The surface this binder covers is a stretch of loops and flanking helices on an inosine/xanthosine triphosphatase from the Parcubacteria group (the sequence may be just one domain of the protein). The binder is a 70-residue minibinder. All the structures and binding effects here are computed, and none of the designs has been made or tested.

Target: MRINVGTKNAAKLRAVKNALASYEWTGSLDVISVDVASGVPDQPLSMAETVEGAKNRAKSAYPKCQYSIGLENGLIEVPGSMNGRMDVCCCAIYDGQNFHLGLSSGFELPRSIQKFVDQGLNMTDAALRSGLTTNAQIGSEEGVISLLSKGRIRREDYIKEAVMMAMIQIENRAIYAKG

Starting binder: QKPISEMTVEEIFEYRFEKIVQRIRELGFDAPREAIREQYLRAKRYGYGSDYNDNDLLYAASLIRRLREQ

The predicted pose of the binder on its target:
């Protein structure tokens, strides 16, 4: 089974491979990385931008595969949260006709990081600028989520969760097709 | 060069742009500085930079590929 993934990010690709490994019915997987744009700003600031980015990546990666996958980290609006938003990973799986969405769990950002993200910095630069880390490679390694969770939640697990949530529809097509 | 923790947002954007220019030159691609800036700004607006933010060489390679398509 050929799966195209609309990212060149090695950590995201590894998370997809690890998520799909538990789905034995997929058989032998050929996971192909495709360099695509999200069509939204680098740091999505809303649910709409985050979901649109994931869907755009999946659709742009689609040709000549069984499924394509788009992954987008971004903010969603969460009424009652400290800053009104949470960070999530959105997974979109495209089958040539429909998108199947999944979201990770969400977490709130410190106000100091949120304010720099609001000014247009990406997550890594916001964390560096606020003094949370001196590691310029944190966004390609463990990520802000691992730093803030003190290693309890790894970036790969966060992304894997979003993929597995989208897979619920794929595994239950007959149920989701009813009505 | 002051640390990122002491920079303004505008200084950080320019710092990141200068790093990308340096990487493009190291990869042997010759393009006008302003053409690189234009493509860099498009990458940030249309979201192909978010996959490479911490890997300057992969980001530079992606921008070179897009500049060649023009």
């Amino acid at each position: 089974m050929r799966i195209n993934v609309g990212t060149k990010n090695a950590a995201k690709l590894r998370a997809v491979k690890n998520a799909l490994a538990s789905y034995e019915w997929t058989g032998s997987l050929d996971v192909i990385s495709v360099d695509v744009a999200s069509g939204v700003p680098d740091q999505p600031l809303s649910m709409a931008e985050t979901v649109e980015g994931a869907k755009n990546r999946a659709k742009s990666a689609y040709p000549k595969c069984q499924y394509s996958i788009g992954l987008e980290n971004g903010l969603i609006e969460v009424p009652g949260s400290m800053n009104g938003r949470m960070d999530v990973c959105c997974c979109a799986i495209y089958d040539g006709q429909n998108f199947h969405l999944g979201l990770s769990s969400g977490f709130e950002l410190p106000r100091s990081i949120q304010k720099f993200v609001d000014q247009g910095l990406n997550m890594t630069d916001a964390a560096l600028r606020s003094g949370l880390t001196t590691n310029a490679q944190i966004g390609s390694e463990e990520g802000v989520i691992s730093l803030l969770s003190k290693g309890r939640i790894r970036r790969e697990d966060y992304i894997k969760e979003a993929v597995m949530m989208a897979m619920i529809q794929i595994e239950n097509r007959a149920i989701y097709a009813k009505g | 060069q002051k640390p990122i923790s002491e920079m303004t947002v505008e200084e950080i954007f320019e710092y990141r742009f200068e790093k990308i220019v340096q990487r493009i030159r190291e990869l042997g691609f010759d393009a006008p500085r302003e053409a690189i800036r234009e493509q860099y700004l498009r990458a940030k607006r249309y979201g192909y930079g978010s996959d490479y933010n911490d890997n300057d060489l992969l980001y530079a390679a992606s921008l070179i590929r897009r500049l060649r398509e023009q």

At the start, the binder's N-terminal loop and first helix lie against target residues Q119, L121, D125, L128 and R129. The end of its second helix and the following loop, positions 44 to 54, meet target residues that include T7, K8, D35, A37 to V40, D42, R57 and Q137 to S140. Its third helix offers R65 and R66 to target D35. Each round mutates the working design, meaning the best one so far, and is compared with it.

## Round 1: Y48I

Y48I gives a better predicted binder. The loop tyrosine rests against target A37, and isoleucine keeps that contact while the backbone gains a hydrogen bond to target D42. A compact, branched hydrophobe plausibly suits the small alanine and lets the loop settle. Elsewhere, binder Y46 now leans on target G39, and binder D51 trades its salt bridge with target K12 for a hydrogen bond to the K8 backbone, moving near the like-charged D35. Binder D54 loses its bond to target T124. I48 joins the working design.

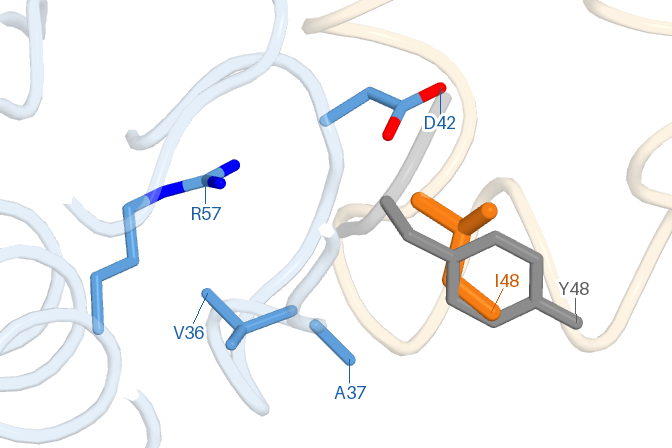
Y48I near target V36, A37, D42 and R57, with the old side chain in gray, the new one in orange and target residues in blue. In every panel, a dashed line is a polar contact in that particular model; the text counts only contacts that most of the models share.

## Round 2: S5T

With S5T, the ranking stays about level. This N-terminal loop residue hydrogen-bonds to target R129 through its backbone, which threonine does just as serine does. That probably explains why the extra methyl group matters so little, despite some contact changes elsewhere. Serine stays.

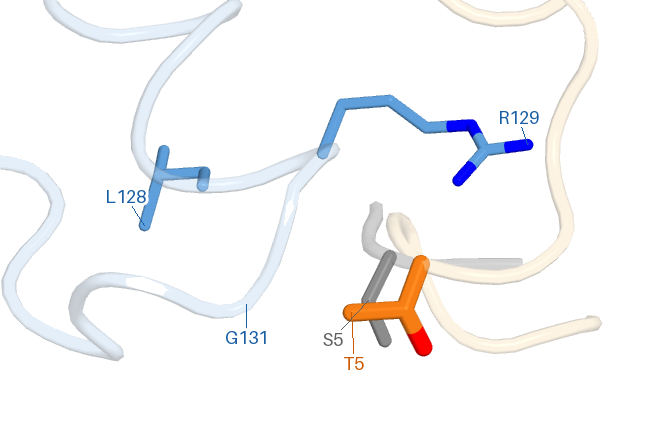
S5T beside target L128, R129 and G131.

## Round 3: G49S

G49S is predicted to destabilize the complex. Serine preserves this loop position's backbone hydrogen bond to target D42 and adds another through its hydroxyl, so the contacts alone don't account for the loss. One possibility is that the loop needs a backbone shape that glycine adopts more easily than other residues. The working design keeps G49.

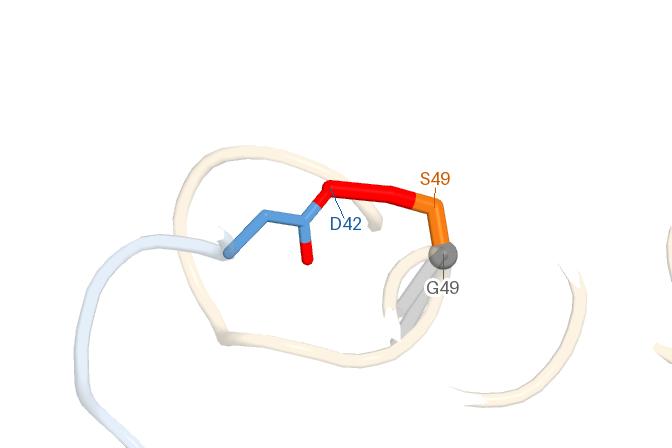
G49S next to target D42.

## Round 4: I48S

The design ranks worse with I48S. Serine still reaches target A37, but the backbone bond to target D42 disappears, and the other contact changes from round 1 are reversed. Since both tyrosine and serine trail isoleucine, simply being smaller than the ring isn't enough. The position seems to want a medium-sized nonpolar group, and I48 remains.

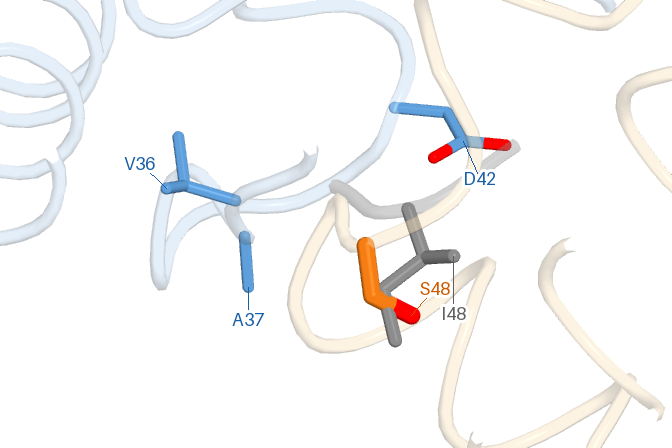
I48S with target V36, A37 and D42.

## Round 5: I4Q and Y46H

Together, I4Q and Y46H are inferior by the score. In the N-terminal loop, isoleucine lies against target L128 and R129, whereas the polar glutamine keeps only L128. At the end of the second helix, histidine retains the backbone bonds to target S38 and G39 and adds one to the S38 side chain, but gives up tyrosine's packing against G39. Binder D51 also loses its bond to the target's K8 backbone. Either mutation could be responsible, and both are dropped.

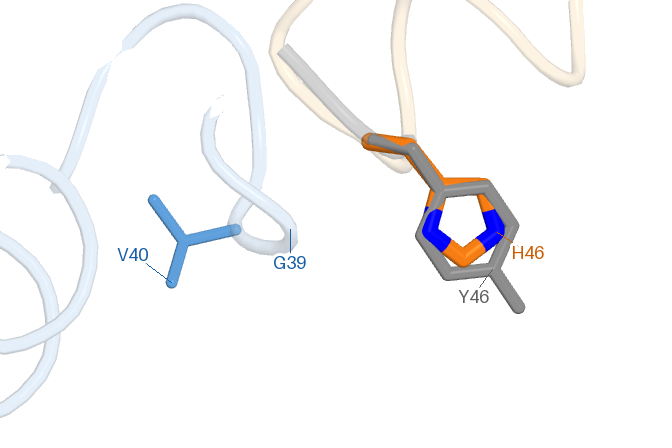
Y46H, one of this round's two mutations, near target G39 and V40.

## Round 6: Y46N

On its own, Y46N is predicted to be helpful. Asparagine gives up the ring's contact with target G39, keeps the backbone-to-backbone bonds with S38 and G39, and gains a bond from its backbone to the S38 side chain. Binder K44 also forms a salt bridge with target D42. A small polar residue may let the two backbones meet more comfortably. Histidine makes the same gains in round 5, though alongside another mutation, so they don't guarantee a better result. N46 is carried forward.

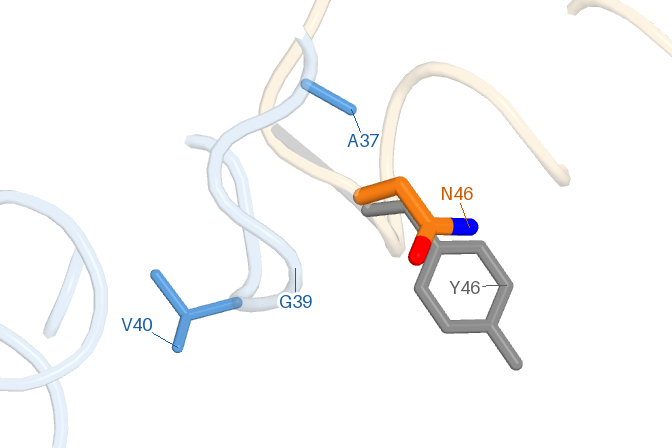
Y46N alongside target A37, G39 and V40.

## Round 7: A43E

A43E makes a poorer predicted binder. Both alanine and glutamate only graze target D42 from the second helix, but binder I48 and G49 now lose their backbone bonds to it. A new negative charge near that aspartate may disturb the arrangement, and new contacts with target N9 and T124 don't compensate. Alanine is kept.

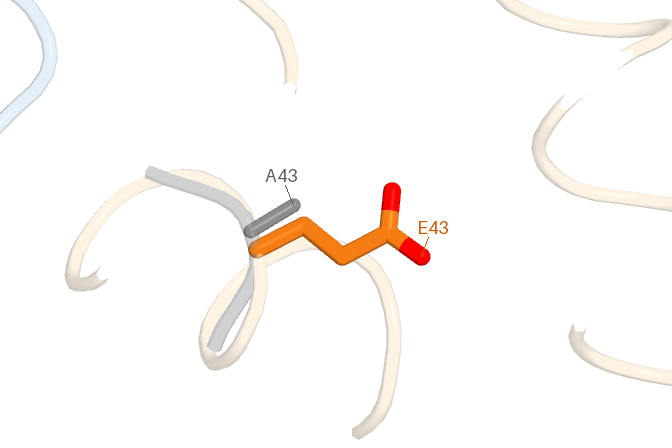
A43E, with no target residue close enough to be drawn.

## Round 8: R65K

R65K is predicted to be harmless, though no help either. The third-helix arginine forms a salt bridge with target D35, while lysine finds no lasting partner, and the bridge from binder K44 to target D42 also goes. These pairs appear dispensable here, perhaps because binder R66 still serves D35. With nothing gained, R65 stays.

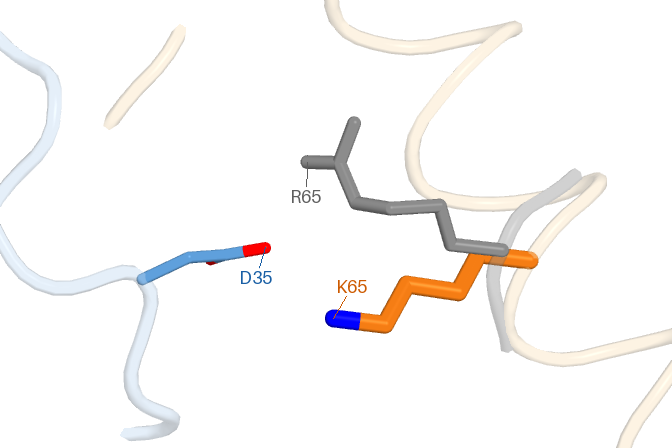
R65K near target D35.

## Round 9: G49A and R65K

Combining G49A with R65K ranks worse. Alanine keeps the backbone bond to target D42, and lysine makes only marginal contact with target D35 in place of the salt bridge. Because R65K alone is neutral, G49A is the likelier cause. That agrees with the serine result and suggests that even a methyl group is unwelcome at this point in the loop. Neither mutation is adopted.

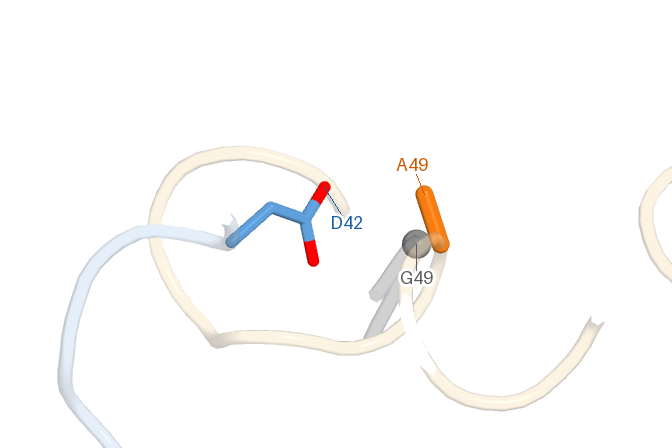
G49A, shown from this pair of mutations, beside target D42.

## Round 10: L41I

The score is essentially unmoved by L41I. Neither residue makes a persistent contact with the target from this spot in the second helix, and the rest of the interface is unchanged, as one might expect for a conservative swap. The working design retains leucine.

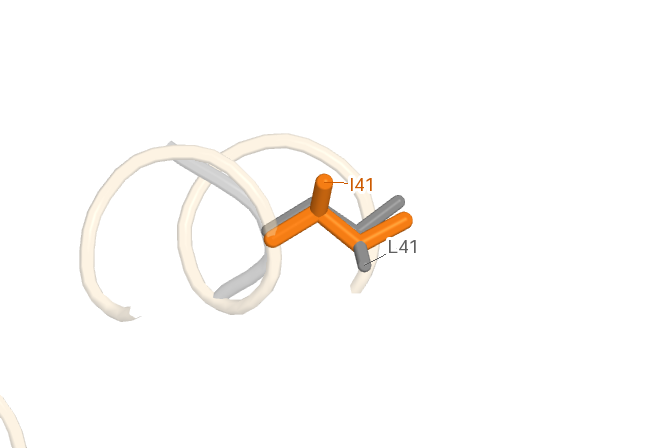
L41I, which has no target residue near enough to show.

## Round 11: R45K

R45K ranks neither better nor worse. Both side chains sit on the second helix and merely brush target G39, V40 and P41. The positive charge is conserved and no specific interaction is at stake, so arginine is left in place.

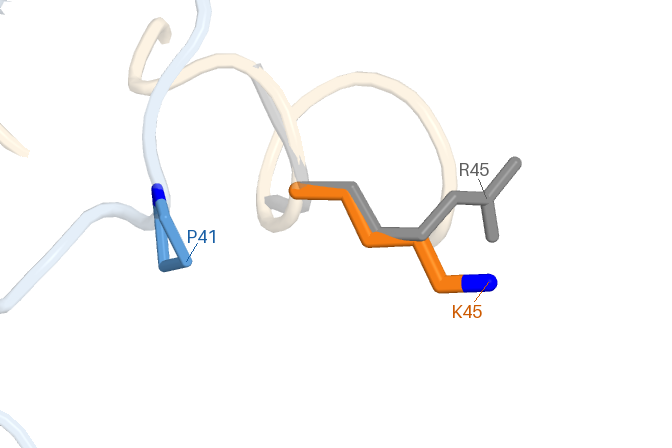
R45K close to target P41.

## Round 12: K19N and N53P

K19N plus N53P is predicted to stabilize the complex. Position 19, in the first helix, has no regular target partner before or after. In the loop, N53 only skims target N9, T124 and G139, whereas proline nestles against N9, G139 and S140. Binder D51 gains packing against target K8, while the K44 salt bridge and S50 packing with target D42 are lost, as is the bond from binder Y52 to target D35.

Proline may both fill the space and stiffen the loop, making it the more obvious explanation, but neither mutation is tried alone. Both enter the working design.

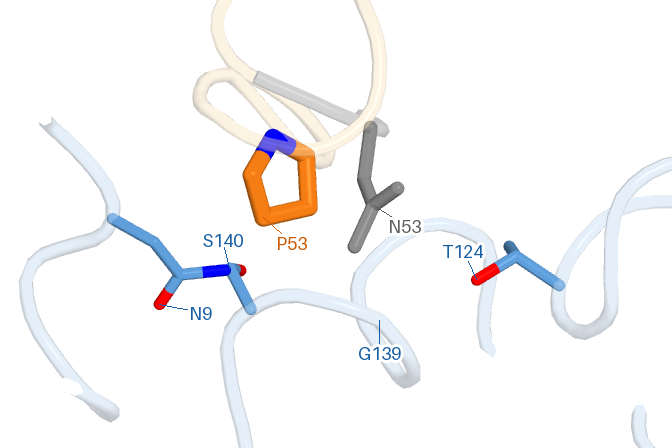
N53P, one of the two mutations, among target N9, T124, G139 and S140.

## Round 13: M7S and Y52H

M7S with Y52H yields a far poorer predicted binder. Locally little changes: position 7 still bonds through its backbone to target R129, and histidine lies against target K8 as tyrosine does. Further away, binder N46 loses its bonds to target S38, and binder G47 swaps its bond to target R57 for one to the S38 backbone. The smaller side chains may support their loops less well, but the contacts don't clearly explain so large a drop or show which mutation causes it. Both are discarded.

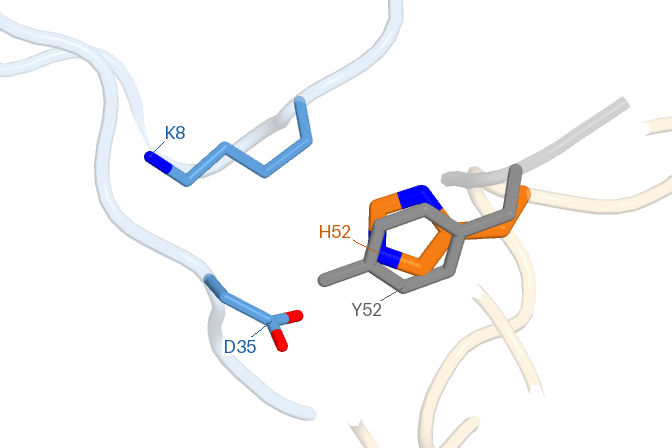
Y52H, from this round's pair, with target K8 and D35.

## Round 14: I4N

I4N is predicted to be harmful. Isoleucine fits against target L128 and R129, while asparagine hardly reaches either, and nothing else changes. Leucine and the aliphatic stem of arginine offer a greasy surface that a short amide probably covers poorly. This also makes I4Q a reasonable suspect in round 5. I4 is retained.

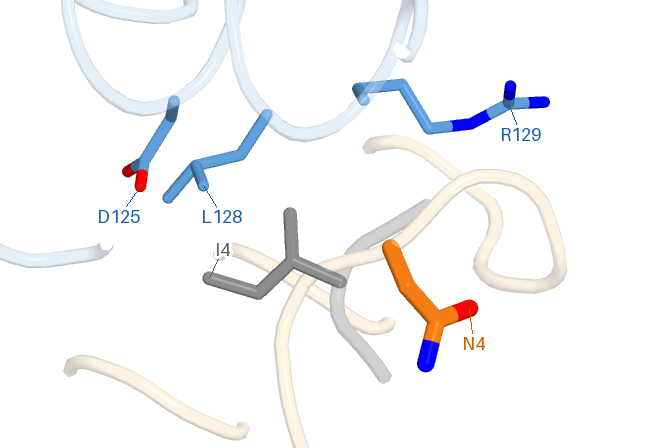
I4N facing target D125, L128 and R129.

## Round 15: S62Y

By the score, S62Y is inferior. Tyrosine makes no more contact with target D35 than the third-helix serine does. Meanwhile, binder R66 loses its salt bridge to D35, and binder S50 and D51 lose hydrogen bonds to target D42 and K8, respectively. The bulky ring may displace its neighbours, at a cost that a new contact between binder F13 and target G120 doesn't repay. S62 stays.

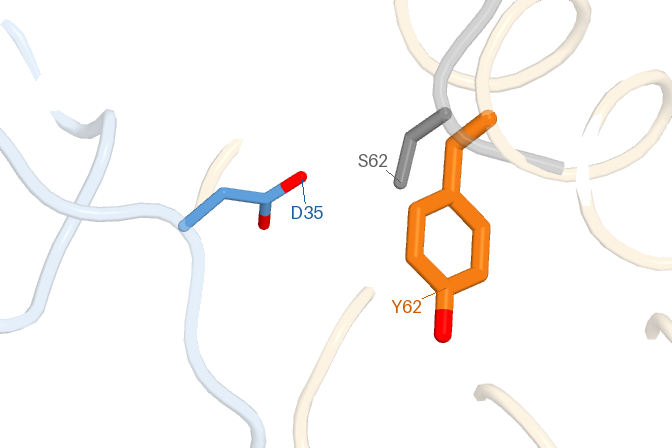
S62Y near target D35.

## Round 16: N46F

N46F ranks worse than the working design. Phenylalanine restores ring packing against target G39 and keeps the backbone bond there, but loses the bonds to target S38. Binder P53 also slips away from target S140, and binder R66 from target D35. As with tyrosine, a large ring seems a poorer match for this loop than asparagine, which is kept.

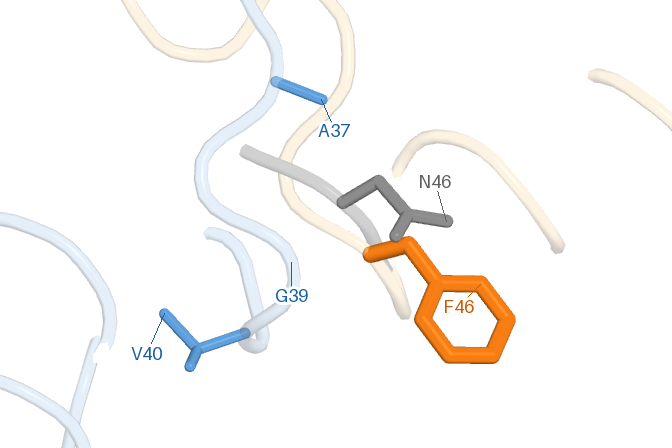
N46F beside target A37, G39 and V40.

## The final design

The best design overall comes from round 12 and carries K19N, Y46N, Y48I and N53P. It is a far better predicted binder than the start, and its interface is modelled with confidence.

Final binder: QKPISEMTVEEIFEYRFENIVQRIRELGFDAPREAIREQYLRAKRNGIGSDYPDNDLLYAASLIRRLREQ

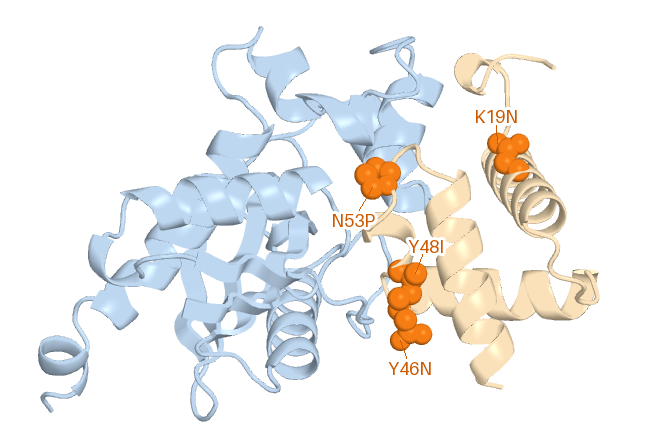
The whole final complex, with the target in pale blue, the binder in pale orange and the side chains that differ from the start as orange spheres.

## What this target wants

The predictions favor a binder whose residues 44 to 54 follow the target's loops closely, largely through backbone hydrogen bonds to S38, G39, V40 and D42. Within that binder segment, they prefer asparagine over a large ring at 46, a branched hydrophobe at 48 against target A37, and glycine at 49. Proline at 53 is favored when accompanied by N19, and Y52 and M7 are best kept, since replacing them together is very costly. Binder S50 and D51 engage target R57, and binder D54 bonds to target G139 and S140, although none of the three is varied.

On the other patch, the predictions favor a hydrophobe at binder position 4 against target L128 and R129. Binder V9, I12 and R16 also contact this patch, with R16 pairing with target D125, but their preferences are untested. Conservative swaps at binder positions 5, 41, 45 and 65 make little difference. The changes predicted to weaken binding, and so the ones to avoid, are a side chain at 49, a small polar residue at 4 or 48, an acid at 43 near target D42, and a bulky ring at 46 or 62.